# Changing a nanobody against a bacterial response regulator transcription factor

Target, a bacterial response regulator transcription factor: MISKDYKVLVVDDEDEVREMIRRILRFSNYQVIEARDGDEGLQKAVDEKPDLITLDIMMPGKDGFRLCAELKQHAATKHIPVVVLTVAGSRKKAMNAGADYYMNKLFSIDEFVKVINHLVGRRPSEQPSA

Starting nanobody, numbered sequentially along the chain: QVQLQESGGGLVQAGGSLRLSCAASGTTISNAYSGWYRQAPGKEREFVATIKRRGSTYYADSVKGRFTISRDNAKNTVYLQMNSLKPEDTAVYYCAVGKRSGDEGTLFSAYWGQGTQVTVSS

Predicted complex (target, then binder):
């Protein structure tokens, strides 16, 4: 059997938050692409075709709700699962914008990785041992 | 250990103002997410405002233009200035801090204050 290399795009304007998320995902054997704002996020989603996107709502300029809606309308990206990661507590707005999952940034690492694994369709045999 | 102490709540008439304070100990508030949440009886806790490490702010739509979050790093304190208060702002207000871990593999540990009651009468 051939294991798929999964790629995640992380969109967040805070360098330290992106670095932490990148380390968590790389530990779980994900390839990681980063974007610092909504325009860069959209462009990289089109160009790099990630298997999943995590995005923050609270970004300067194009906020994450608008980015999510644009991703779900764009032919090249509309099929990619989108996880909204934010401290802002609006699950309803995230789901209305087309998000596949909403998660508060004050989350447990174990829950975060489990959600990502599920949404990309990762089999248990492809996951690190607990 | 991280401790958060809210103050400044109370009873106020609609159109009035209150200023909430959240004094933190056991963490440096400028290196963390800090913010305010609120919970009305029978409802889920909802986001009100946050101030990011670099000082940028974000607000719930329901409070934009009326509430202002700020931070005094010297006092290790976060504030919420609430103007033009409405009865629907009535809730217990909680200060929250998301402390970053220095350890690889840990994202945030969440700390909450005990809450302060804000009651806005018509």
């Amino acid at each position: 059997m051939i294991s798929k290399d999964y790629k995640v795009l992380v969109v967040d304007d805070e360098d330290e938050v992106r670095e932490m998320i990148r380390r968590i995902l790389r530990f779980s054997n994900y390839q990681v692409i980063e974007a610092r704002d909504g325009d860069e996020g959209l462009q990289k989603a089109v160009d790099e075709k990630p298997d999943l996107i995590t995005l923050d709502i609270m970004m300067p300029g194009k906020d994450g709700f608008r980015l999510c809606a644009e991703l779900k309308q764009h032919a090249a990206t509309k099929h990619i699962p989108v996880v909204v990661l934010t401290v802002a507590g609006s699950r309803k707005k995230a789901m209305n914008a087309g998000a596949d999952y909403y998660m508060n940034k004050l989350f447990s690492i174990d829950e975060f990785v489990k959600v990502i694994n599920h949404l990309v369709g990762r089999r248990p045999s492809e996951q690190p041992s607990a | 250990q991280v401790q958060l102490q809210e103050s400044g709540g109370g009873l106020v008439q609609a159109g009035g103002s209150l200023r909430l304070s959240c004094a933190a100990s056991g963490t440096t508030i400028s290196n963390a997410y800090s913010g305010w949440y609120r919970q009305a009886p029978g409802k889920e806790r909802e986001f009100v405002a946050t101030i990011k490490r670099r000082g940028s702010t974000y607000y719930a739509d329901s409070v934009k233009g009326r509430f202002t979050i700020s931070r005094d790093n010297a006092k290790n304190t976060v504030y919420l200035q609430m103007n033009s208060l409405k009865p629907e702002d009535t809730a217990v207000y909680y200060c929250a801090v998301g402390k970053r871990s220095g350890d690889e593999g840990t994202l945030f540990s969440a700390y909450w204050g005990q809450g302060t009651q804000v009651t806005v009468s018509s």

None of these binders has been made or assayed, so every structure and outcome is a computed prediction.

## Y33F/Y58K/G105A/T106R

Q: How do these changes affect the starting nanobody, our first incumbent?

A: Predicted affinity decreases. In the incumbent, Y33 hydrogen-bonds to target E14 and K105, and binder Y58 rests against target M58. Phenylalanine lacks the hydroxyl for those bonds, which may matter, but the variant has no reliable modelled placement.

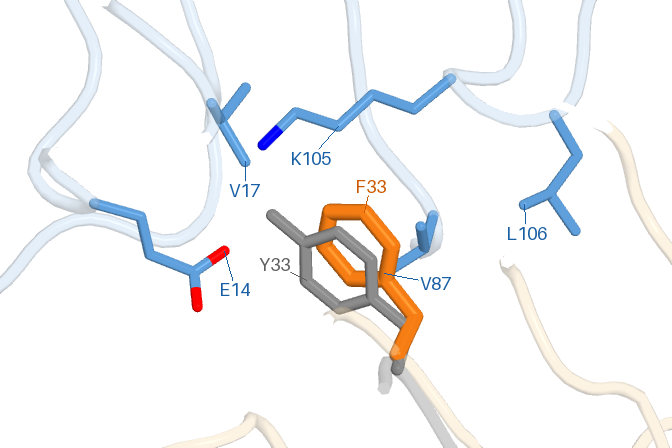
Y33F near target E14 and K105, with the old side chain gray, the new orange and target residues blue. Dashes in these pictures mark polar contacts in a single prediction; the discussion ignores those that don't recur across predictions.

## A32I/G98Y/G105N

Q: What happens when three small residues grow?

A: Predicted affinity increases greatly, and this variant becomes the incumbent. All three positions previously made little contact. Now I32 meets target E16, Y98 covers target V87 and L106, and N105 forms a backbone-to-backbone hydrogen bond with target I109. Filling unused space plausibly outweighs the loss of binder K52's salt bridge to target D56, though no single change can be credited.

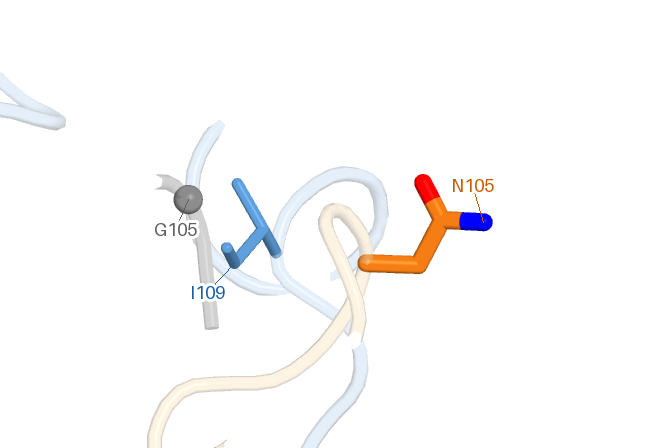
G105N beside target I109, with the old binder overlaid on the new pose.

## I32L/Y33F/T50R/R100K

Q: How do three conservative changes fare alongside T50R?

A: They underperform badly in silico, leaving no trustworthy pose. Y33F removes the hydroxyl that bonds to target K105, while T50R puts a long, charged side chain where threonine touched hydrophobic target M58. Either could contribute.

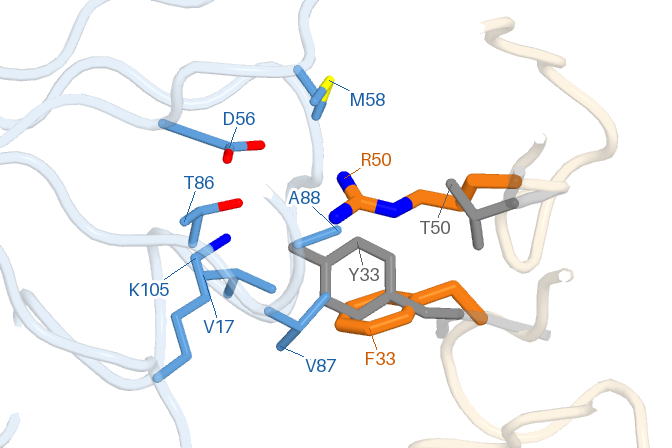
Y33F/T50R near target M58, V87 and K105.

## K52Y/Y98W/L107M

Q: What follows from changing a lysine and two hydrophobic residues?

A: The variant is predicted to destabilize the complex severely, and its placement is uncertain. Tyrosine cannot reproduce binder K52's salt bridge to target D13. The other changes may disturb packing on target V87 and L106 (Y98W) or target M20, I24 and F107 (L107M).

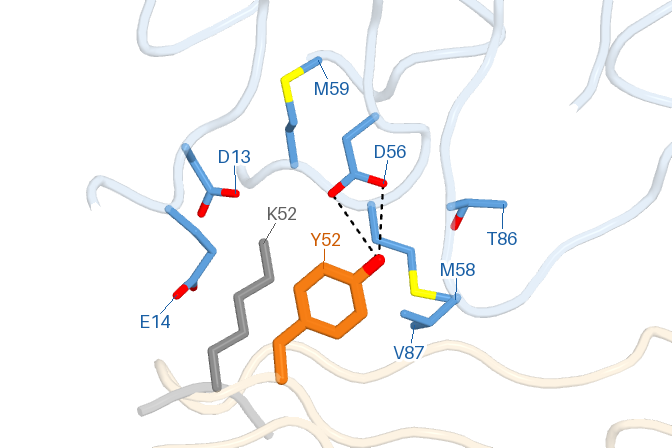
K52Y near target D13, E14 and M58.

## R54S/Y58K/N105G/F108M

Q: How does this combination across CDR2 and CDR3 perform?

A: Predicted affinity drops sharply. Binder K58 loses tyrosine's contacts with target I57 and D63, although it bonds to the backbone of target M59. Binder S54 and G105 give up hydrogen bonds to the target backbone at D13 and I109, respectively, and binder M108 trades target V17 for L106.

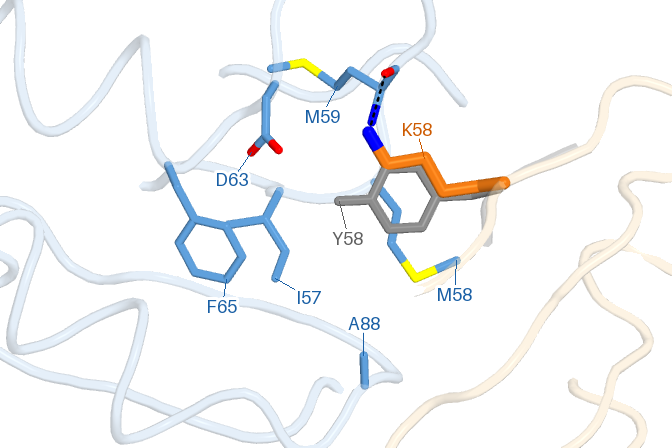
Y58K among target I57, M58, M59 and D63.

## I32K/Y33E/K52Y

Q: What does rearranging charge in CDR1 and CDR2 do?

A: It strongly destabilizes the predicted complex, and no dependable pose emerges. Y33E brings negative charge toward the target's acidic patch around D13 and E14, just as K52Y removes a positive partner. Repulsion is a reasonable guess.

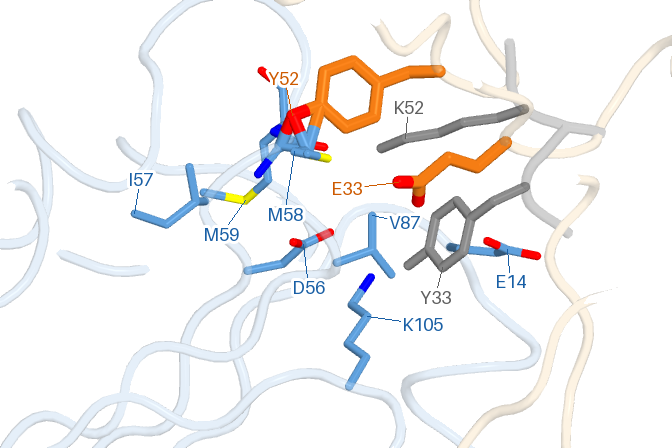
Y33E/K52Y near target E14, D56 and M58.

## Y58V/E104A/T106R/F108W

Q: What if position 58 shrinks while 106 and 108 grow?

A: The variant underperforms in silico. Binder R106 gains a hydrogen bond to the backbone of target L106, and binder W108 reaches target F107. However, V58 keeps only target M58, losing I57 and D63, and binder D61's salt bridge to target K93 disappears. The losses seem to dominate.

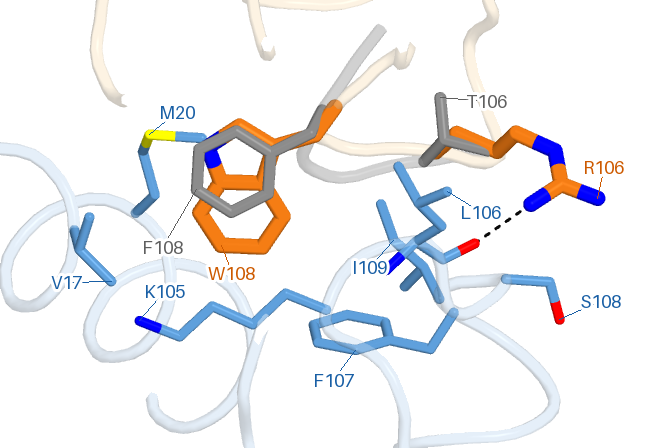
F108W/T106R near target M20, L106 and F107.

## I32F/Y33H/Y98H/L107F

Q: How do four new rings suit this surface?

A: Predicted affinity decreases steeply. Binder F107 reaches further, to target L85, I109 and F112. Yet F32 leaves target E16, H98 loses target L106, and H33 swaps target M58, V87 and K105 for E14. Smaller, more polar histidine probably covers these surfaces less well than tyrosine.

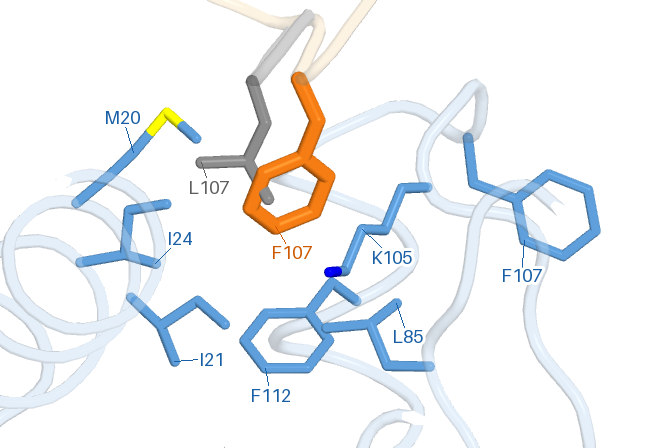
L107F among target M20, I24, L85 and F112.

## R54S/R100L/F108M/S109T

Q: What comes of removing two arginines alongside F108M/S109T?

A: This variant outperforms the incumbent in silico and replaces it. Binder R100 formed salt bridges with target E16 and E19 but sat near positive target R23. Leucine instead lies against target E16 and V17, perhaps relieving repulsion. Binder M108 loses phenylalanine's packing on target V17 and M20 but pairs backbones with target K105. Binder S54 and T109 make little contact.

R54S/F108M also appeared in a losing variant, so accompanying changes matter.

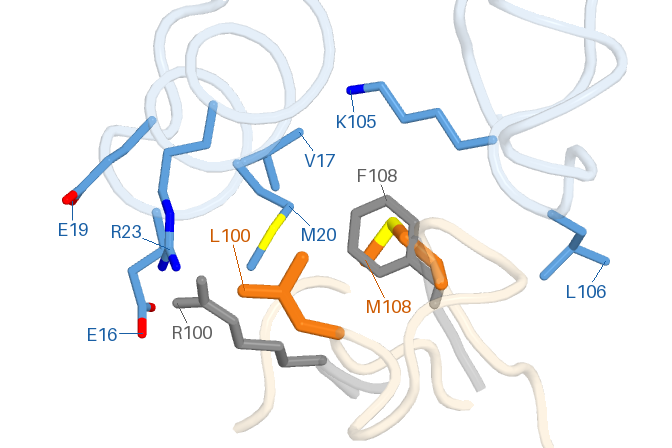
F108M/R100L near target E16, V17, R23 and K105.

## Y33R/K52R/R53N/T106I

Q: What happens with arginines at 33 and 52 instead of 53, plus T106I?

A: The variant falls far behind in silico. Binder R33 forms salt bridges with target E14 and D56, but puts its charge near target K105, formerly a hydrogen-bond partner. R52 keeps the bridge to target D13, while N53 loses the one to target E16. New salt bridges need not compensate for such costs.

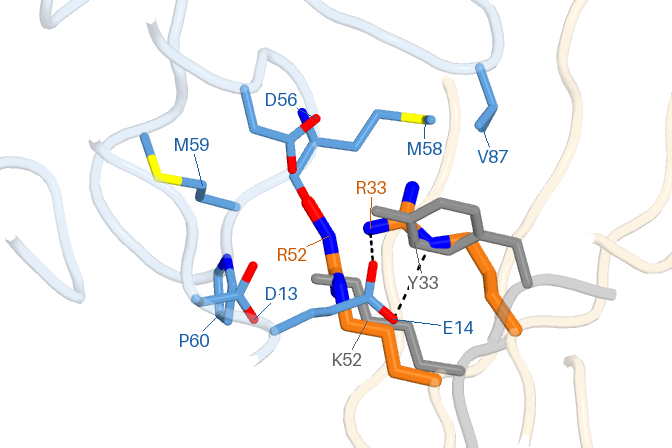
Y33R/K52R near target D13, E14 and D56.

## Y33I/E104D/M108Y/A110V

Q: How does isoleucine at 33 fare with three CDR3 changes?

A: A large decrease in affinity is predicted. Binder I33 only grazes target E14 and V87 and cannot hydrogen-bond to target K105. Binder Y108 also loses the backbone bond to that lysine, while binder D104 and V110 add no contacts.

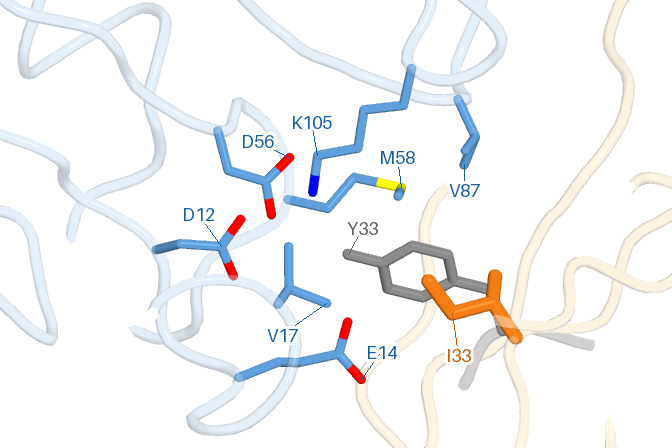
Y33I near target E14, V87 and K105.

## Y33E/T50F/Y98V

Q: What if two tyrosines go and position 50 gains a ring?

A: This is predicted to destabilize the complex greatly. Binder E33 loses tyrosine's contacts and faces the like charge of target E14, and V98 no longer reaches target L106. Binder F50 adds contact with target V87, apparently too little to compensate.

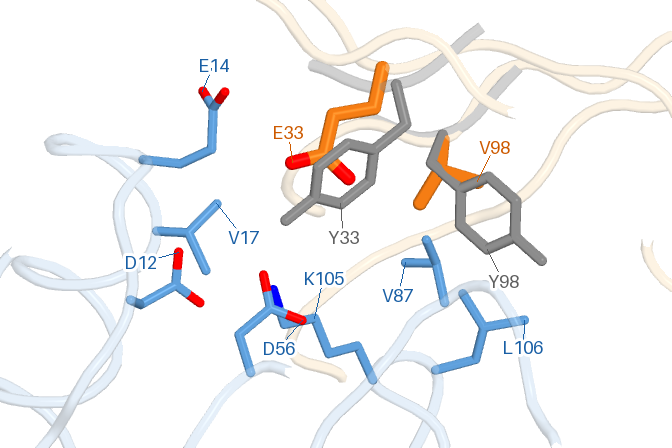
Y33E/Y98V near target E14, V87 and L106.

## Y33Q/Y58T/L100R/L107F

Q: How do three polar replacements combine with L107F?

A: They underperform by a wide margin in silico. Binder F107 adds target V17 and I24, but Q33 retains only target V87, and T58 only target M58. Binder R100 shifts from target E16 and V17 to M20. Losing both tyrosines' broad contacts is a likely cost.

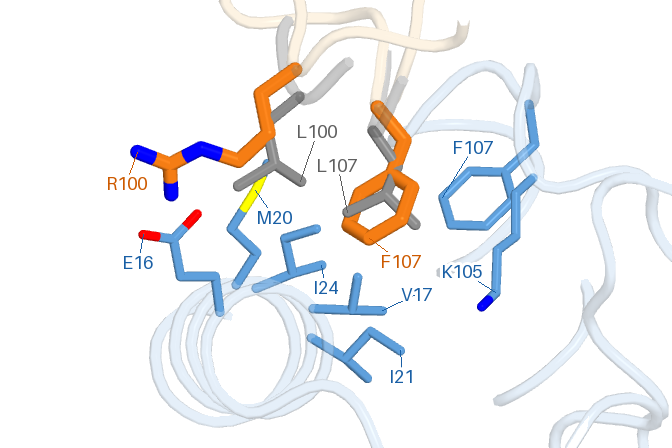
L107F/L100R near target V17, M20 and I24.

## I29S/G102Y/E104S

Q: What do two serines and a tyrosine do here?

A: Predicted affinity is essentially unchanged, and the incumbent stays. Binder positions 29 and 102 have no lasting target contact before or after, and 104 merely brushes target I109, so their chemistry probably matters little.

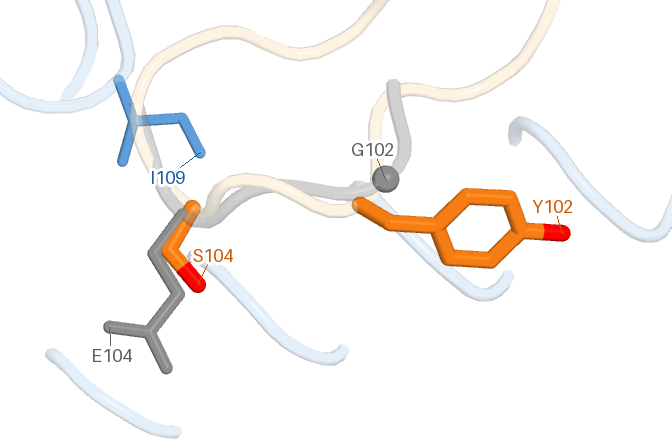
G102Y/E104S shown with target I109.

## I32Y/Y33I/Y58A/T109L

Q: What results from swapping residues 32 and 33 alongside Y58A/T109L?

A: Computed affinity falls markedly. Binder Y32 loses target E16, I33 just skims target V87, and A58 keeps only target M58. Binder L109 remains peripheral. A tyrosine next door does not recover the contacts of binder Y33.

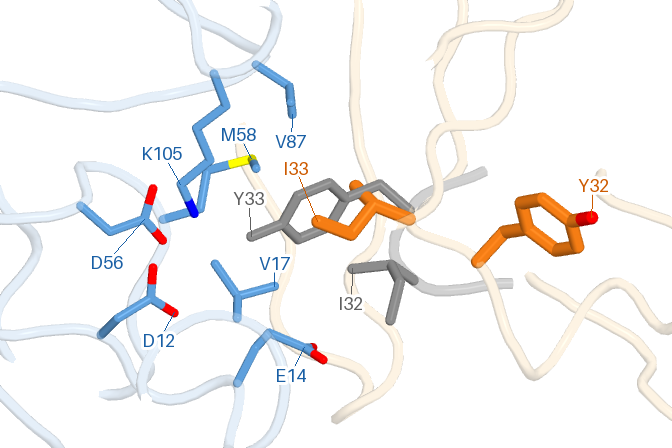
Y33I/I32Y near target E14, V87 and K105.

## Y33L/K52Y/Y58W/L107F

Q: How does a more hydrophobic set perform?

A: It underperforms heavily in silico. Binder L33 loses the hydrogen bond to target K105, Y52 the salt bridge to target D13, and W58 the hydrogen bond to target D63. Binder F107 again spreads its contacts, but extra nonpolar packing appears unable to replace these polar bonds.

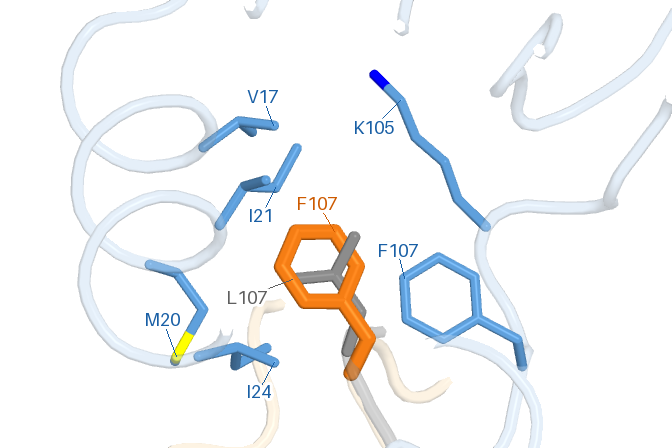
L107F among target V17, M20, I21 and I24.

## The design with A32I/R54S/G98Y/R100L/G105N/F108M/S109T

The best design overall, far ahead of the start in silico and with a confidently predicted interface, is: QVQLQESGGGLVQAGGSLRLSCAASGTTISNIYSGWYRQAPGKEREFVATIKRSGSTYYADSVKGRFTISRDNAKNTVYLQMNSLKPEDTAVYYCAVYKLSGDENTLMTAYWGQGTQVTVSS

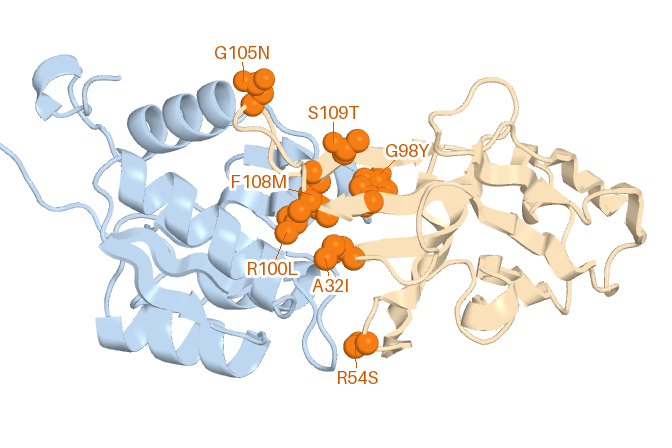
The final complex, with the target pale blue, the binder pale orange and changed side chains as orange spheres.

## What this target wants

The predictions favor binder side chains that combine packing with a polar bond. Y33 covers target E14, M58 and V87 while bonding to target K105. Y58 lies on target I57, M58 and A88 while bonding to target D63. Positive binder K52 and R53 pair with target D13 and E16. Around these, binder Y37, F47 and T50 help enclose target M58, V87 and A88.

They also favor hydrophobic bulk at binder I32 and L100, against the target helix around E16, and a tyrosine at 98 over target V87 and L106. Binder N105, L107 and M108 pair backbones with target I109, F107 and K105, while the leucine also meets target M20 and I21.

The predictions argue against replacing binder Y33, especially with either charge, since target E14 and K105 both lie close. Variants replacing binder K52, Y58 or Y98 also lose, and extra contacts from L107F rescue none that carry it. Because changes always come in groups, these preferences for individual positions remain inferences.